# Fitting an antibody to the strands and helix of a DUF6968 protein

A histidine sits on a strand of our target, a bacterial DUF6968 domain-containing protein, where loops from both chains of an antibody Fv meet. Around it lie neighbouring strands, a short turn and a helix face.

Target sequence: MSKLAPIPTDFTSIVASREFEIIQSGVLNKLIVQVGMPIQDVETVDGYDWRCPVRIIDGDTIRERRACGVDSFQALHLAMQLIQDEVNQIAAEEGSHVNLFS

Starting Fv: VH: EVKLVESGGGLVKPGGSLKLSCAASGFTLKDNVVSWVRQTADKRLEWVASIFVNGIILYSGSVKGRFTISRDIARNILYLQMSSLRSEDTAMYYCARLDLKKPAYDHWGQGTLVTVSS VL: DVVVTQTPLSLPVSLGDQASISCRSSEVLNNWFNLTYLEWYLQKPGQSPKLLIYKGSNRAPGVPDRFSGSGSGTDFTLKISRVEAEDLGVYYCFDNPISSPKFGGGTKLEIK

Folding the sequences together gives this model.
């Protein structure tokens, strides 16, 4: 059925980074989001698509994600949307308070 | 049920020191955020300092290096050690609890008056 | 640093009037995430401040529905639909970023 390689998740060099202050249940931490260099390594039936890696550092927890696109612009655009959605979801949780770090 | 009572205010000379206390009941300081906020005679309010559940401390720039916030978990008392006091530090000092679900300061004490004067 | 500007400084009203108080917090140039946490407090004479509104528009428990908060970004408004004698006092907005929270200068609501 599927003969395609799994989509890679490993991070590349950092292109952009943003830091937030976060409180969850009275505990103050930092939330850091990072975008990596888009890379064309996503196997498809006719060739290779692009991915843009995303790293989310929430205290001691590191999550590596990615967005995929037909070119590097689409992959990057979708990665930025993924970051916005992730931060907004965290901020919407009861007891969460998220600010840009200044 | 939730109650905050400040004490330790008084008259002190410039350059002096004073230690304020905030006795908390109806909740534990171990699991909550309580902050110091002051109000000057012109009615302006100013956040002073916070200590968070994981022990991280933040100070306003106006007091950093001169004031120390601390807590005694066993007695459920928040402290503010004030040093190198200036006339600008004259204010009513409140402690206020951050409700963890809002979050916002939903309970305040009555305050304790600190007067810094020659 | 956060700068919070509150207007007017004094608001004389008749009982039953609508009252409106404005608060402007400083902008963050790169803020894609509308994460400003704005609160409203009332301090009645001889009392400590009391929470009215949190997160811009949510009423604290026990706050009458004649109080409403609105706004987004950097501009926020507190409205009182019908002022009652118990509403008199000084109103403060509070922009509550974690590391640099700031109060507005206050608005005294008083009878004409």
């Amino acid at each position: 059925m599927s003969k395609l390689a799994p989509i890679p998740t490993d991070f590349t060099s950092i292109v952009a980074s943003r830091e937030f202050e976060i409180i969850q249940s009275g505990v103050l931490n930092k939330l850091i989001v990072q975008v990596g260099m888009p890379i064309q390594d996503v196997e498809t039936v006719d060739g290779y698509d692009w991915r843009c890696p995303v790293r989310i550092i929430d205290g001691d927890t590191i999550r590596e994600r990615r967005a995929c696109g037909v070119d590097s612009f689409q992959a990057l655009h979708l990665a930025m949307q993924l970051i916005q959605d992730e931060v907004n979801q965290i901020a919407a949780e009861e007891g969460s308070h998220v600010n840009l770090f200044s | 049920e939730v109650k905050l009572v400040e004490s330790g205010g008084g008259l002190v000379k410039p350059g002096g020191s004073l230690k304020l206390s905030c006795a908390a009941s109806g909740f534990t300081l171990k699991d909550n955020v309580v902050s110091w906020v002051r109000q000057t005679a012109d009615k302006r309010l100013e956040w002073v300092a916070s200590i968070f559940v994981n022990g991280i401390i933040l100070y306003s720039g106006s007091v950093k290096g001169r004031f120390t916030i601390s807590r005694d978990i066993a007695r459920n008392i928040l402290y503010l050690q004030m040093s190198s006091l200036r006339s600008e530090d004259t204010a009513m000092y409140y402690c206020a609890r951050l409700d963890l679900k809002k979050p916002a300061y939903d309970h305040w004490g009555q305050g304790t008056l600190v007067t810094v004067s020659s | 640093d956060v700068v919070v500007t509150q207007t007017p400084l004094s608001l004389p009203v008749s009982l039953g009037d609508q009252a409106s108080i404005s608060c402007r917090s400083s902008e963050v140039l790169n803020n894609w995430f509308n994460l400003t946490y704005l609160e409203w407090y009332l301090q009645k004479p001889g009392q400590s401040p009391k929470l009215l509104i949190y997160k811009g528009s949510n009423r604290a428990p026990g706050v009458p529905d004649r109080f409403s908060g609105s706004g987004s970004g950097t501009d926020f408004t507190l409205k009182i639909s019908r002022v009652e004698a118990e509403d008199l006092g000084v109103y403060y907005c509070f922009d509550n970023p974690i590391s640099s929270p700031k109060f507005g200068g206050g608005t005294k609501l008083e009878i004409k």

Nothing here has been tested at the bench: the structures and every effect on binding are model predictions.

Numbering runs sequentially along each chain. Antibody residues carry VH or VL, and unprefixed residues, such as that histidine, His97, are the target's. Each trial is compared with the parent sequence, the best design up to that point.

## 1. VL W32Y + VL P97N

The sequence containing VL W32Y + VL P97N is predicted to bind more tightly. In CDR-L1, VL Tyr32 keeps the tryptophan's backbone hydrogen bond to Gln84 on the helix, and neighbouring VL Phe33 gains packing on Ile83. VL Asn97, like the proline, only grazes the target. CDR-L1 may sit better on the helix, though neither replacement can be credited alone. Both enter the parent sequence.

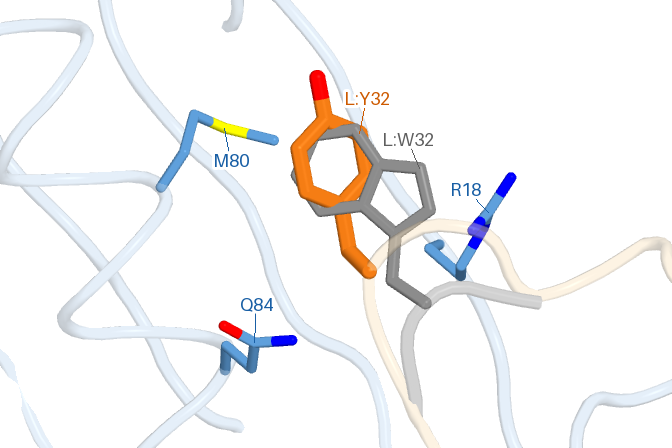
VL W32Y near Arg18, Met80 and Gln84, with the old side chain gray, the new one orange and target residues blue. Here and below, any dashes link polar atoms that lie close in one sampled model; some don't hold up in repeat predictions, and the text doesn't count them.

## 2. VH F52L + VH L100P

VH F52L + VH L100P likely makes a far poorer binder than the parent sequence. In the parent, VH Phe52 of CDR-H2 rests on Ile23 and Leu28, and VH Leu100 of CDR-H3 lies against the Ser25–Gly26 turn. The variant has no reliable pose, so we can only suspect the smaller hydrophobic surface or proline's constraint on the loop.

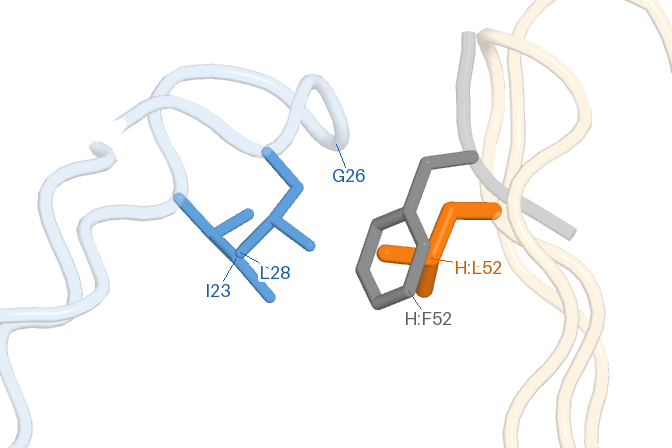
VH F52L with Ile23, Gly26 and Leu28.

## 3. VH V53S + VL Y32S

Next to the parent sequence, the VH V53S + VL Y32S variant is predicted to bind worse. VH Ser53 keeps the backbone bond to Gly26 and adds hydrogen bonds to the Gly26 and Val27 backbone, but loses valine's packing on Val27. VL Ser32 still bonds to Gln84. The new polar contacts may not repay the lost nonpolar surface.

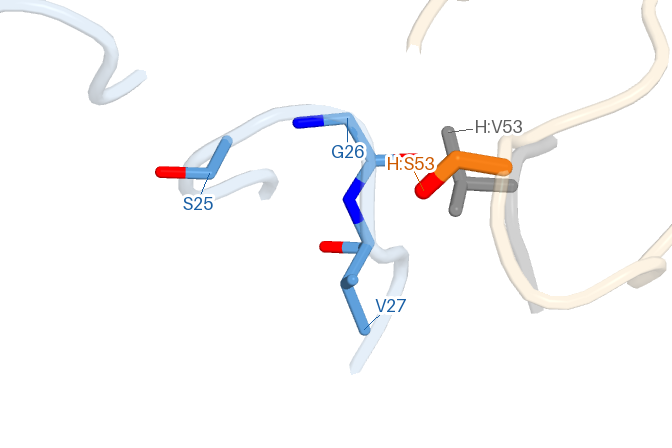
VH V53S with Ser25, Gly26 and Val27.

## 4. VL N30D + VL N97L + VL S99G

All told, the VL N30D + VL N97L + VL S99G variant is expected to bind about the same. VL Asp30 turns a glancing contact with Arg18 into a salt bridge, while VL Gly99 gives up serine's hydrogen bond to Glu21. VL position 97 stays peripheral. Gain and loss may cancel, and the parent stays.

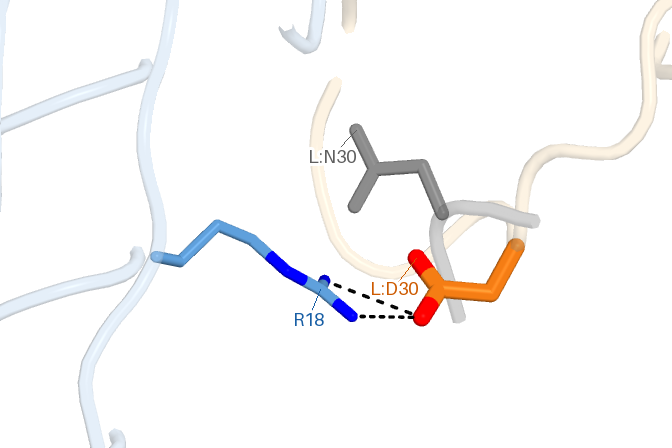
VL N30D with Arg18.

## 5. VH L100M

The sequence containing VH L100M binds with essentially unchanged predicted tightness. Methionine covers Ser25 and Gly26 as leucine does, suggesting that either flexible hydrophobic side chain serves. Elsewhere, VH Lys101 gains a salt bridge to Glu94 and VL Asn96 loses packing on His97. The parent keeps its leucine.

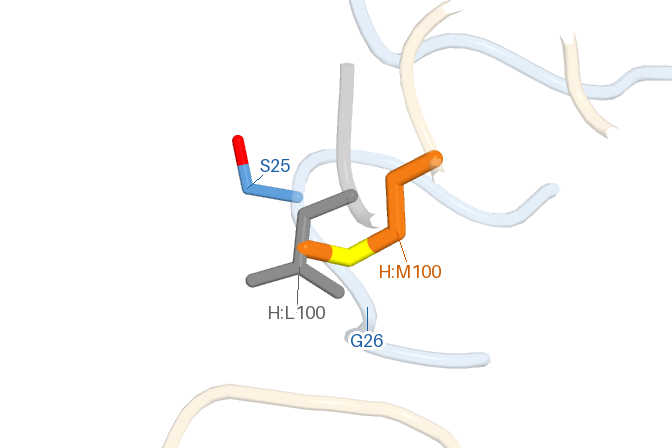
VH L100M with Ser25 and Gly26.

## 6. VH K101R

VH K101R likely gives a poorer binder than the parent sequence. Arginine preserves the charge and the packing on Glu94, but lysine's backbone-to-backbone hydrogen bond with Gly95 disappears. The bulkier tip may shift CDR-H3 out of register, so matching the charge is apparently not enough.

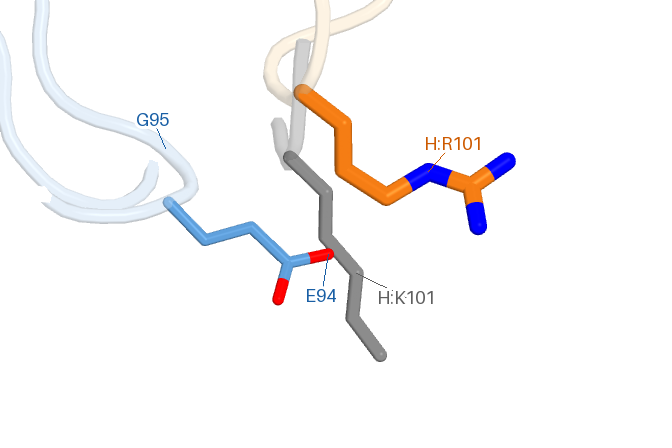
VH K101R with Glu94 and Gly95.

## 7. VL N34M + VL L35F + VL I98L

Next to the parent sequence, the VL N34M + VL L35F + VL I98L variant is modelled to bind worse. VL position 34 makes no lasting contact either way. VL Phe35 keeps Val98 but trades Phe20 for Val87. In CDR-L3, VL Leu98 touches the same residues as isoleucine: Glu21, Ile22, Ile23, His97 and Asn99. These contacts offer no clear explanation.

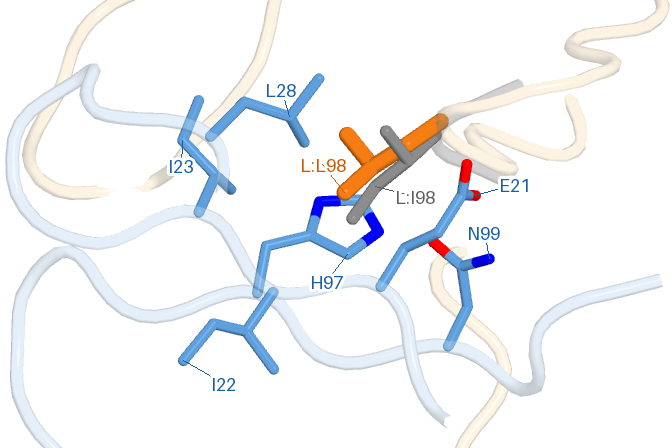
VL I98L with Glu21, Ile22, Ile23, Leu28, His97 and Asn99.

## 8. VL Y32T + VL Y37T + VL K55Y

All told, the VL Y32T + VL Y37T + VL K55Y variant has weaker predicted binding. VL Thr32 retains the Gln84 bond, and VL Tyr55 in CDR-L2 is as marginal as the lysine. VL Thr37 still touches His97 but loses tyrosine's packing and hydrogen bond at Val98, probably for lack of reach. A new backbone bond from VL Ser99 to Glu21 does not make up the difference.

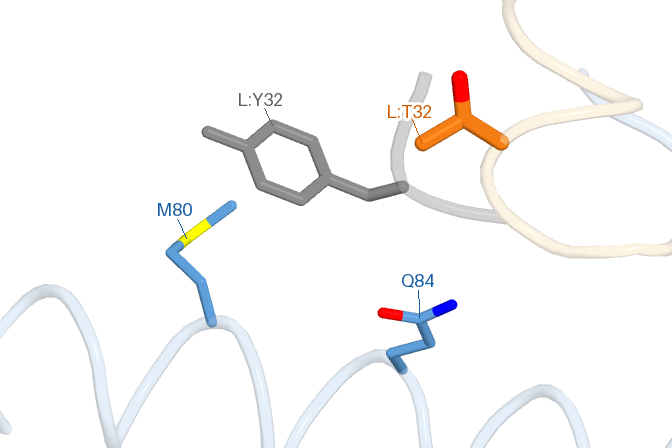
VL Y32T with Met80 and Gln84.

## 9. VH V53S + VH L100G

The sequence containing VH V53S + VH L100G is predicted to bind more loosely. VH Ser53 hydrogen-bonds to Gly26 but no longer packs on it or Val27. VH Gly100, lacking a side chain, leaves Ser25 and Gly26 and merely brushes Gly95. Both replacements strip cover from the same turn, a plausible cause.

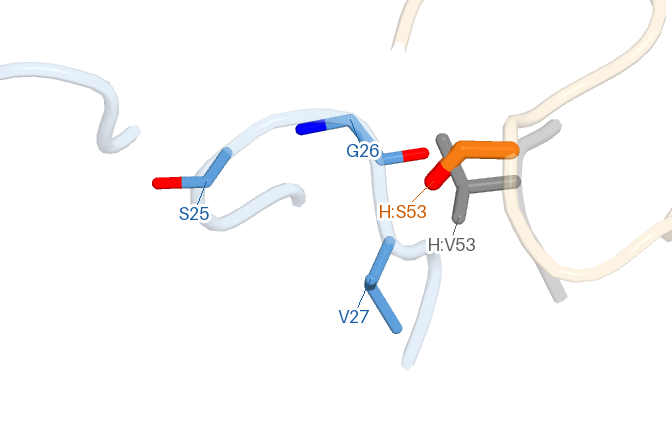
VH V53S with Ser25, Gly26 and Val27.

## 10. VL Y32G + VL L35H + VL I98T

VL Y32G + VL L35H + VL I98T likely yields a poorer binder than the parent sequence. VL Gly32 loses the Gln84 bond, VL His35 leaves Phe20 and Val98, and VL Thr98 keeps only its backbone bond to Asn99. VH Pro103 also lifts off His97, and VL Ser99 releases Glu21. Smaller or more polar residues seem to loosen the interface broadly.

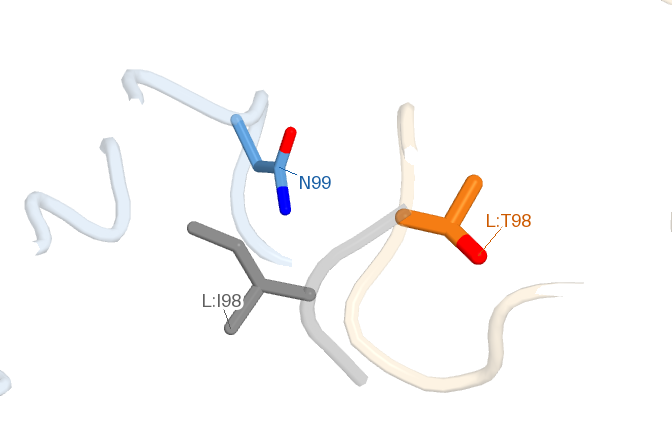
VL I98T with Asn99, the old binder laid onto the new pose.

## 11. VH N54F + VL F33Y

Next to the parent sequence, the VH N54F + VL F33Y variant is predicted to bind far worse. VH Asn54 normally packs on Val27 and hydrogen-bonds to the Leu28 backbone, which a phenylalanine side chain cannot do. VL Phe33 lies against Phe20, Ile83, Gln84 and Val87, a largely nonpolar patch that may not welcome a hydroxyl. With no trustworthy pose, both explanations remain guesses.

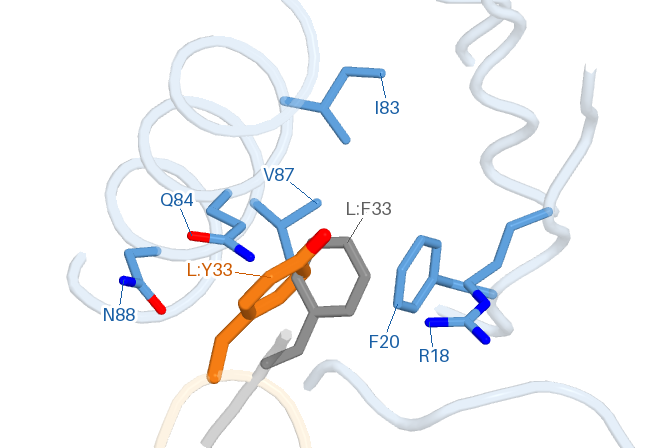
VL F33Y with Arg18, Phe20, Ile83, Gln84, Val87 and Asn88.

## 12. VH F52L + VL Y32L

All told, the VH F52L + VL Y32L variant is expected to bind much more weakly. VH Leu52 still touches Ile23 and Leu28, but other contacts go: VH Val33 with Gly26, and both VH Asn54 and VH Leu58 with Leu28. VL Leu32 loses the Gln84 bond and just skims Arg18. The phenylalanine ring may help position its neighbours, although the VL replacement could also contribute.

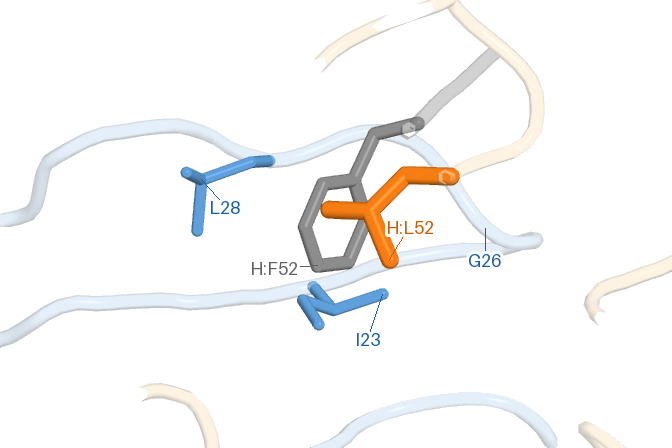
VH F52L with Ile23, Gly26 and Leu28.

## 13. VH F52L + VH K101S + VL S99N

The sequence containing VH F52L + VH K101S + VL S99N is predicted to bind far more loosely. In the parent, these positions respectively hold Ile23 and Leu28, Glu94 and Gly95, and Glu21. No dependable pose emerges. VH F52L is the common thread with trials 2 and 12, but never appears alone.

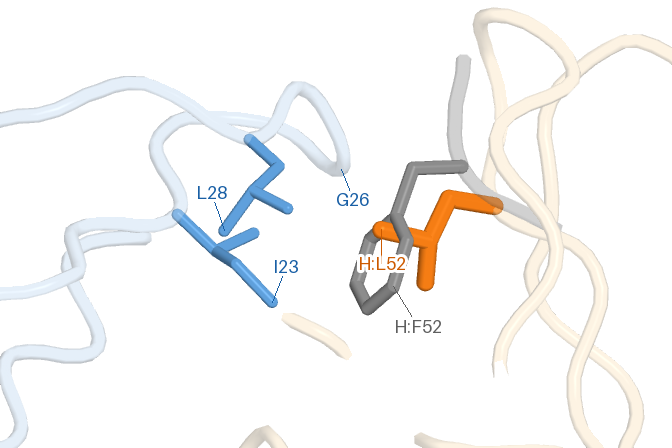
VH F52L with Ile23, Gly26 and Leu28.

## 14. VH K101Y + VL I98T

VH K101Y + VL I98T likely produces a poorer binder than the parent sequence. VH Tyr101 packs on Glu94 but, like arginine, loses the Gly95 bond. VL Thr98 adds hydrogen bonds to His97 and Asn99 and touches Leu28, while giving up packing on Ile22, His97 and Asn99. VL Phe33 gains Leu100, and VL Asn96 stops packing on His97. Again, extra polar contacts seem not to cover the losses.

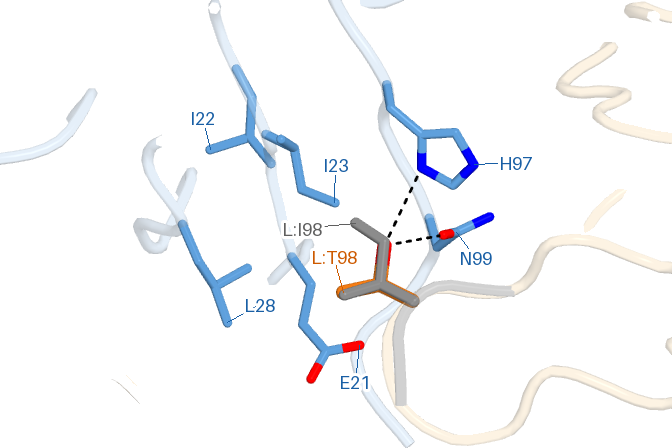
VL I98T with Glu21, Ile22, Ile23, Leu28, His97 and Asn99.

## 15. VL Y37W

Next to the parent sequence, the VL Y37W variant is predicted to bind better. Tryptophan stays on His97 and packs on Asn99 in place of Val98, without tyrosine's hydrogen bond to the Val98 backbone. VL Asn34 gains a backbone bond to Asn88. The broader ring probably covers the strand better and may settle CDR-L1 against the helix. This replacement joins the parent sequence.

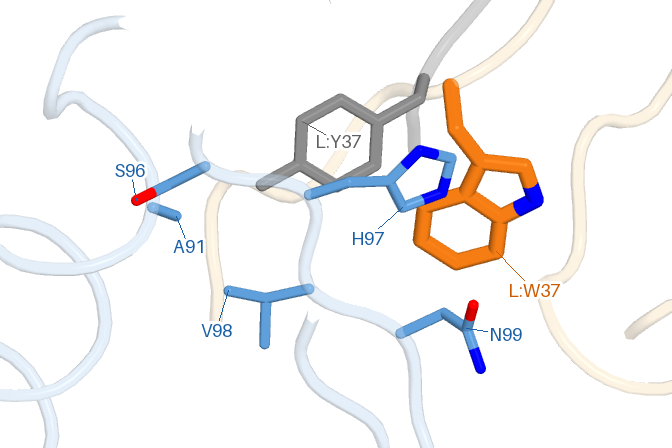
VL Y37W with Ala91, Ser96, His97, Val98 and Asn99.

## 16. VH F52S + VL N30G + VL I98E

All told, the VH F52S + VL N30G + VL I98E variant has far weaker predicted binding. VL Asn30 is peripheral in the parent, but VH Phe52 and VL Ile98 both cover Ile23 and Leu28. Serine removes a ring, and glutamate would put negative charge beside Glu21. Either could be costly, though the pose is too uncertain to tell.

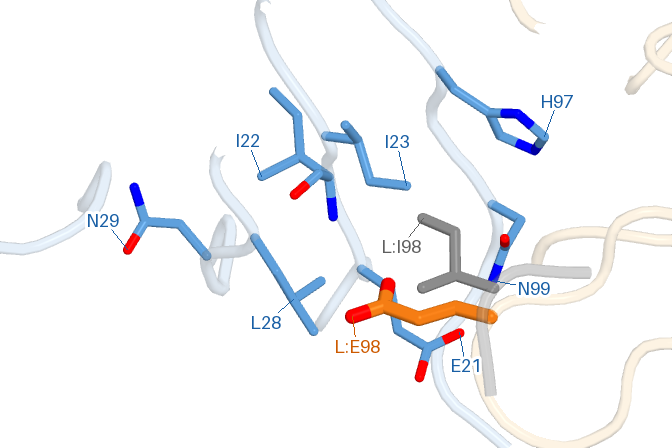
VL I98E with Glu21, Ile22, Ile23, Leu28, Asn29, His97 and Asn99, the variant laid onto the earlier design's pose.

## 17. VH K101Q + VL I98K

The sequence containing VH K101Q + VL I98K is modelled to bind much more loosely. VH Gln101 keeps the Gly95 bond but leaves Glu94. VL Lys98 loses all of isoleucine's packing, retaining only the backbone bond to Asn99. VL Trp37 picks up Ser96, while VL Asn34 releases Asn88 and VL Leu35 leaves Phe20. Despite nearby Glu21, a positive charge appears ill-suited to this partly hydrophobic site.

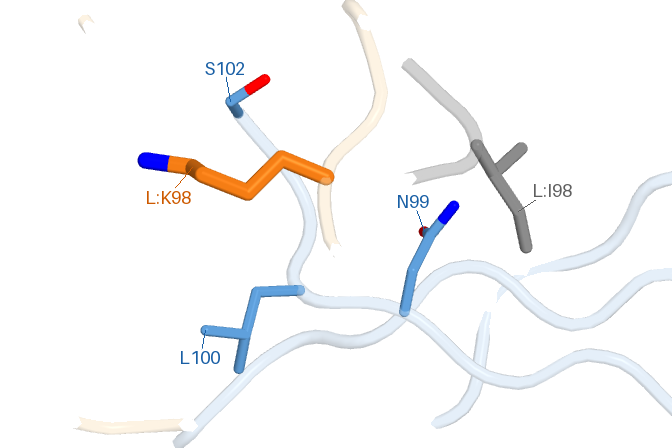
VL I98K with Asn99, Leu100 and Ser102, the old binder laid onto the new pose.

## 18. VH L100V + VL F33I + VL N96S

VH L100V + VL F33I + VL N96S likely makes a better binder than the parent sequence. VH Val100 stays on Ser25, and VL Ser96 keeps the backbone bond to His97 without packing on it. VL Ile33 retains only Phe20, leaving Arg18, Gln84 and Val87.

VL Tyr32 now packs on Phe20 and Val87, and its hydrogen bond to the target backbone moves from Met80 to Gln84. VL Leu35 leaves Phe20 and Val98. The smaller isoleucine may make room for the tyrosine, but no variant isolates that effect. All three replacements are kept.

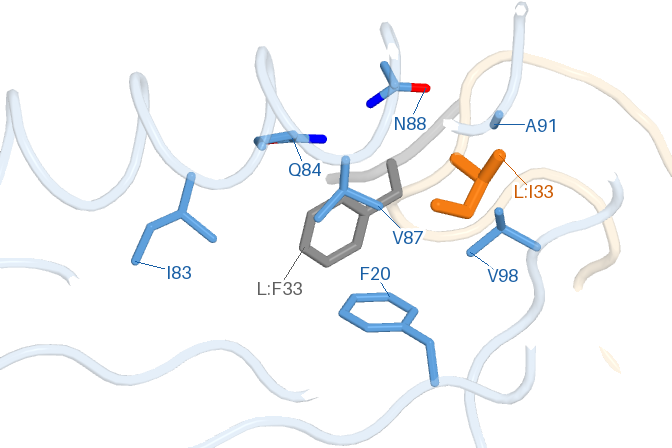
VL F33I with Phe20, Ile83, Gln84, Val87, Asn88, Ala91 and Val98.

## What this target wants

The best design comes from trial 18, combining VH L100V with VL W32Y + F33I + Y37W + N96S + P97N. It has a confidently modelled interface and is predicted to bind far better than the start.

Final Fv: VH: EVKLVESGGGLVKPGGSLKLSCAASGFTLKDNVVSWVRQTADKRLEWVASIFVNGIILYSGSVKGRFTISRDIARNILYLQMSSLRSEDTAMYYCARLDVKKPAYDHWGQGTLVTVSS VL: DVVVTQTPLSLPVSLGDQASISCRSSEVLNNYINLTWLEWYLQKPGQSPKLLIYKGSNRAPGVPDRFSGSGSGTDFTLKISRVEAEDLGVYYCFDSNISSPKFGGGTKLEIK

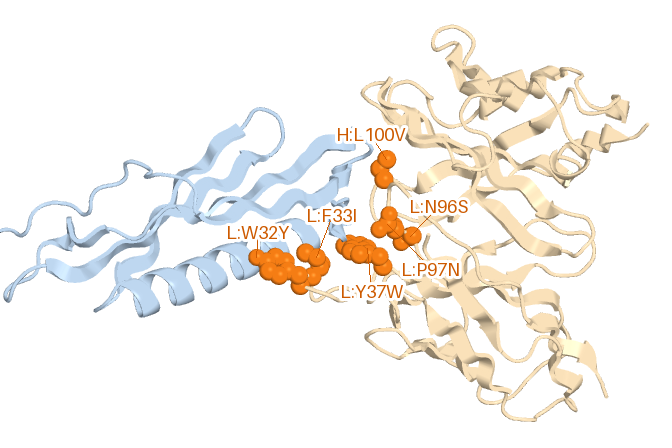
The whole final complex, target pale blue and binder pale orange, with side chains that differ from the start as orange spheres.

On the strands, the predictions favor hydrophobic cover: VH Phe52 over Ile23 and Leu28, VL Ile98 across Glu21–Ile23, His97 and Asn99, and VL Trp37 on His97. In the final model, that tryptophan also packs on Val98 and hydrogen-bonds to its backbone.

At the Ser25–Gly26 turn, they favor nonpolar side chains: valine at VH 53, and valine, leucine or methionine at VH 100. Beside it, VH Asn54 supplies a polar bond to the Leu28 backbone. VH 101 does best as lysine, which both packs on Glu94 and keeps the Gly95 backbone bond. Toward the helix, the preferred arrangement is aromatic VL Tyr32 on Phe20, Gln84 and Val87, with compact VL Ile33 beside it.

The predictions argue against shrinking VH Phe52 or VL Trp37, placing polar or charged residues at VL 98, and trading packing for extra hydrogen bonds. Most of these lessons rest on combined replacements, with only the preferences for VL Trp37 over tyrosine and VH Lys101 over arginine, and the tolerance of VH Met100, shown in isolation.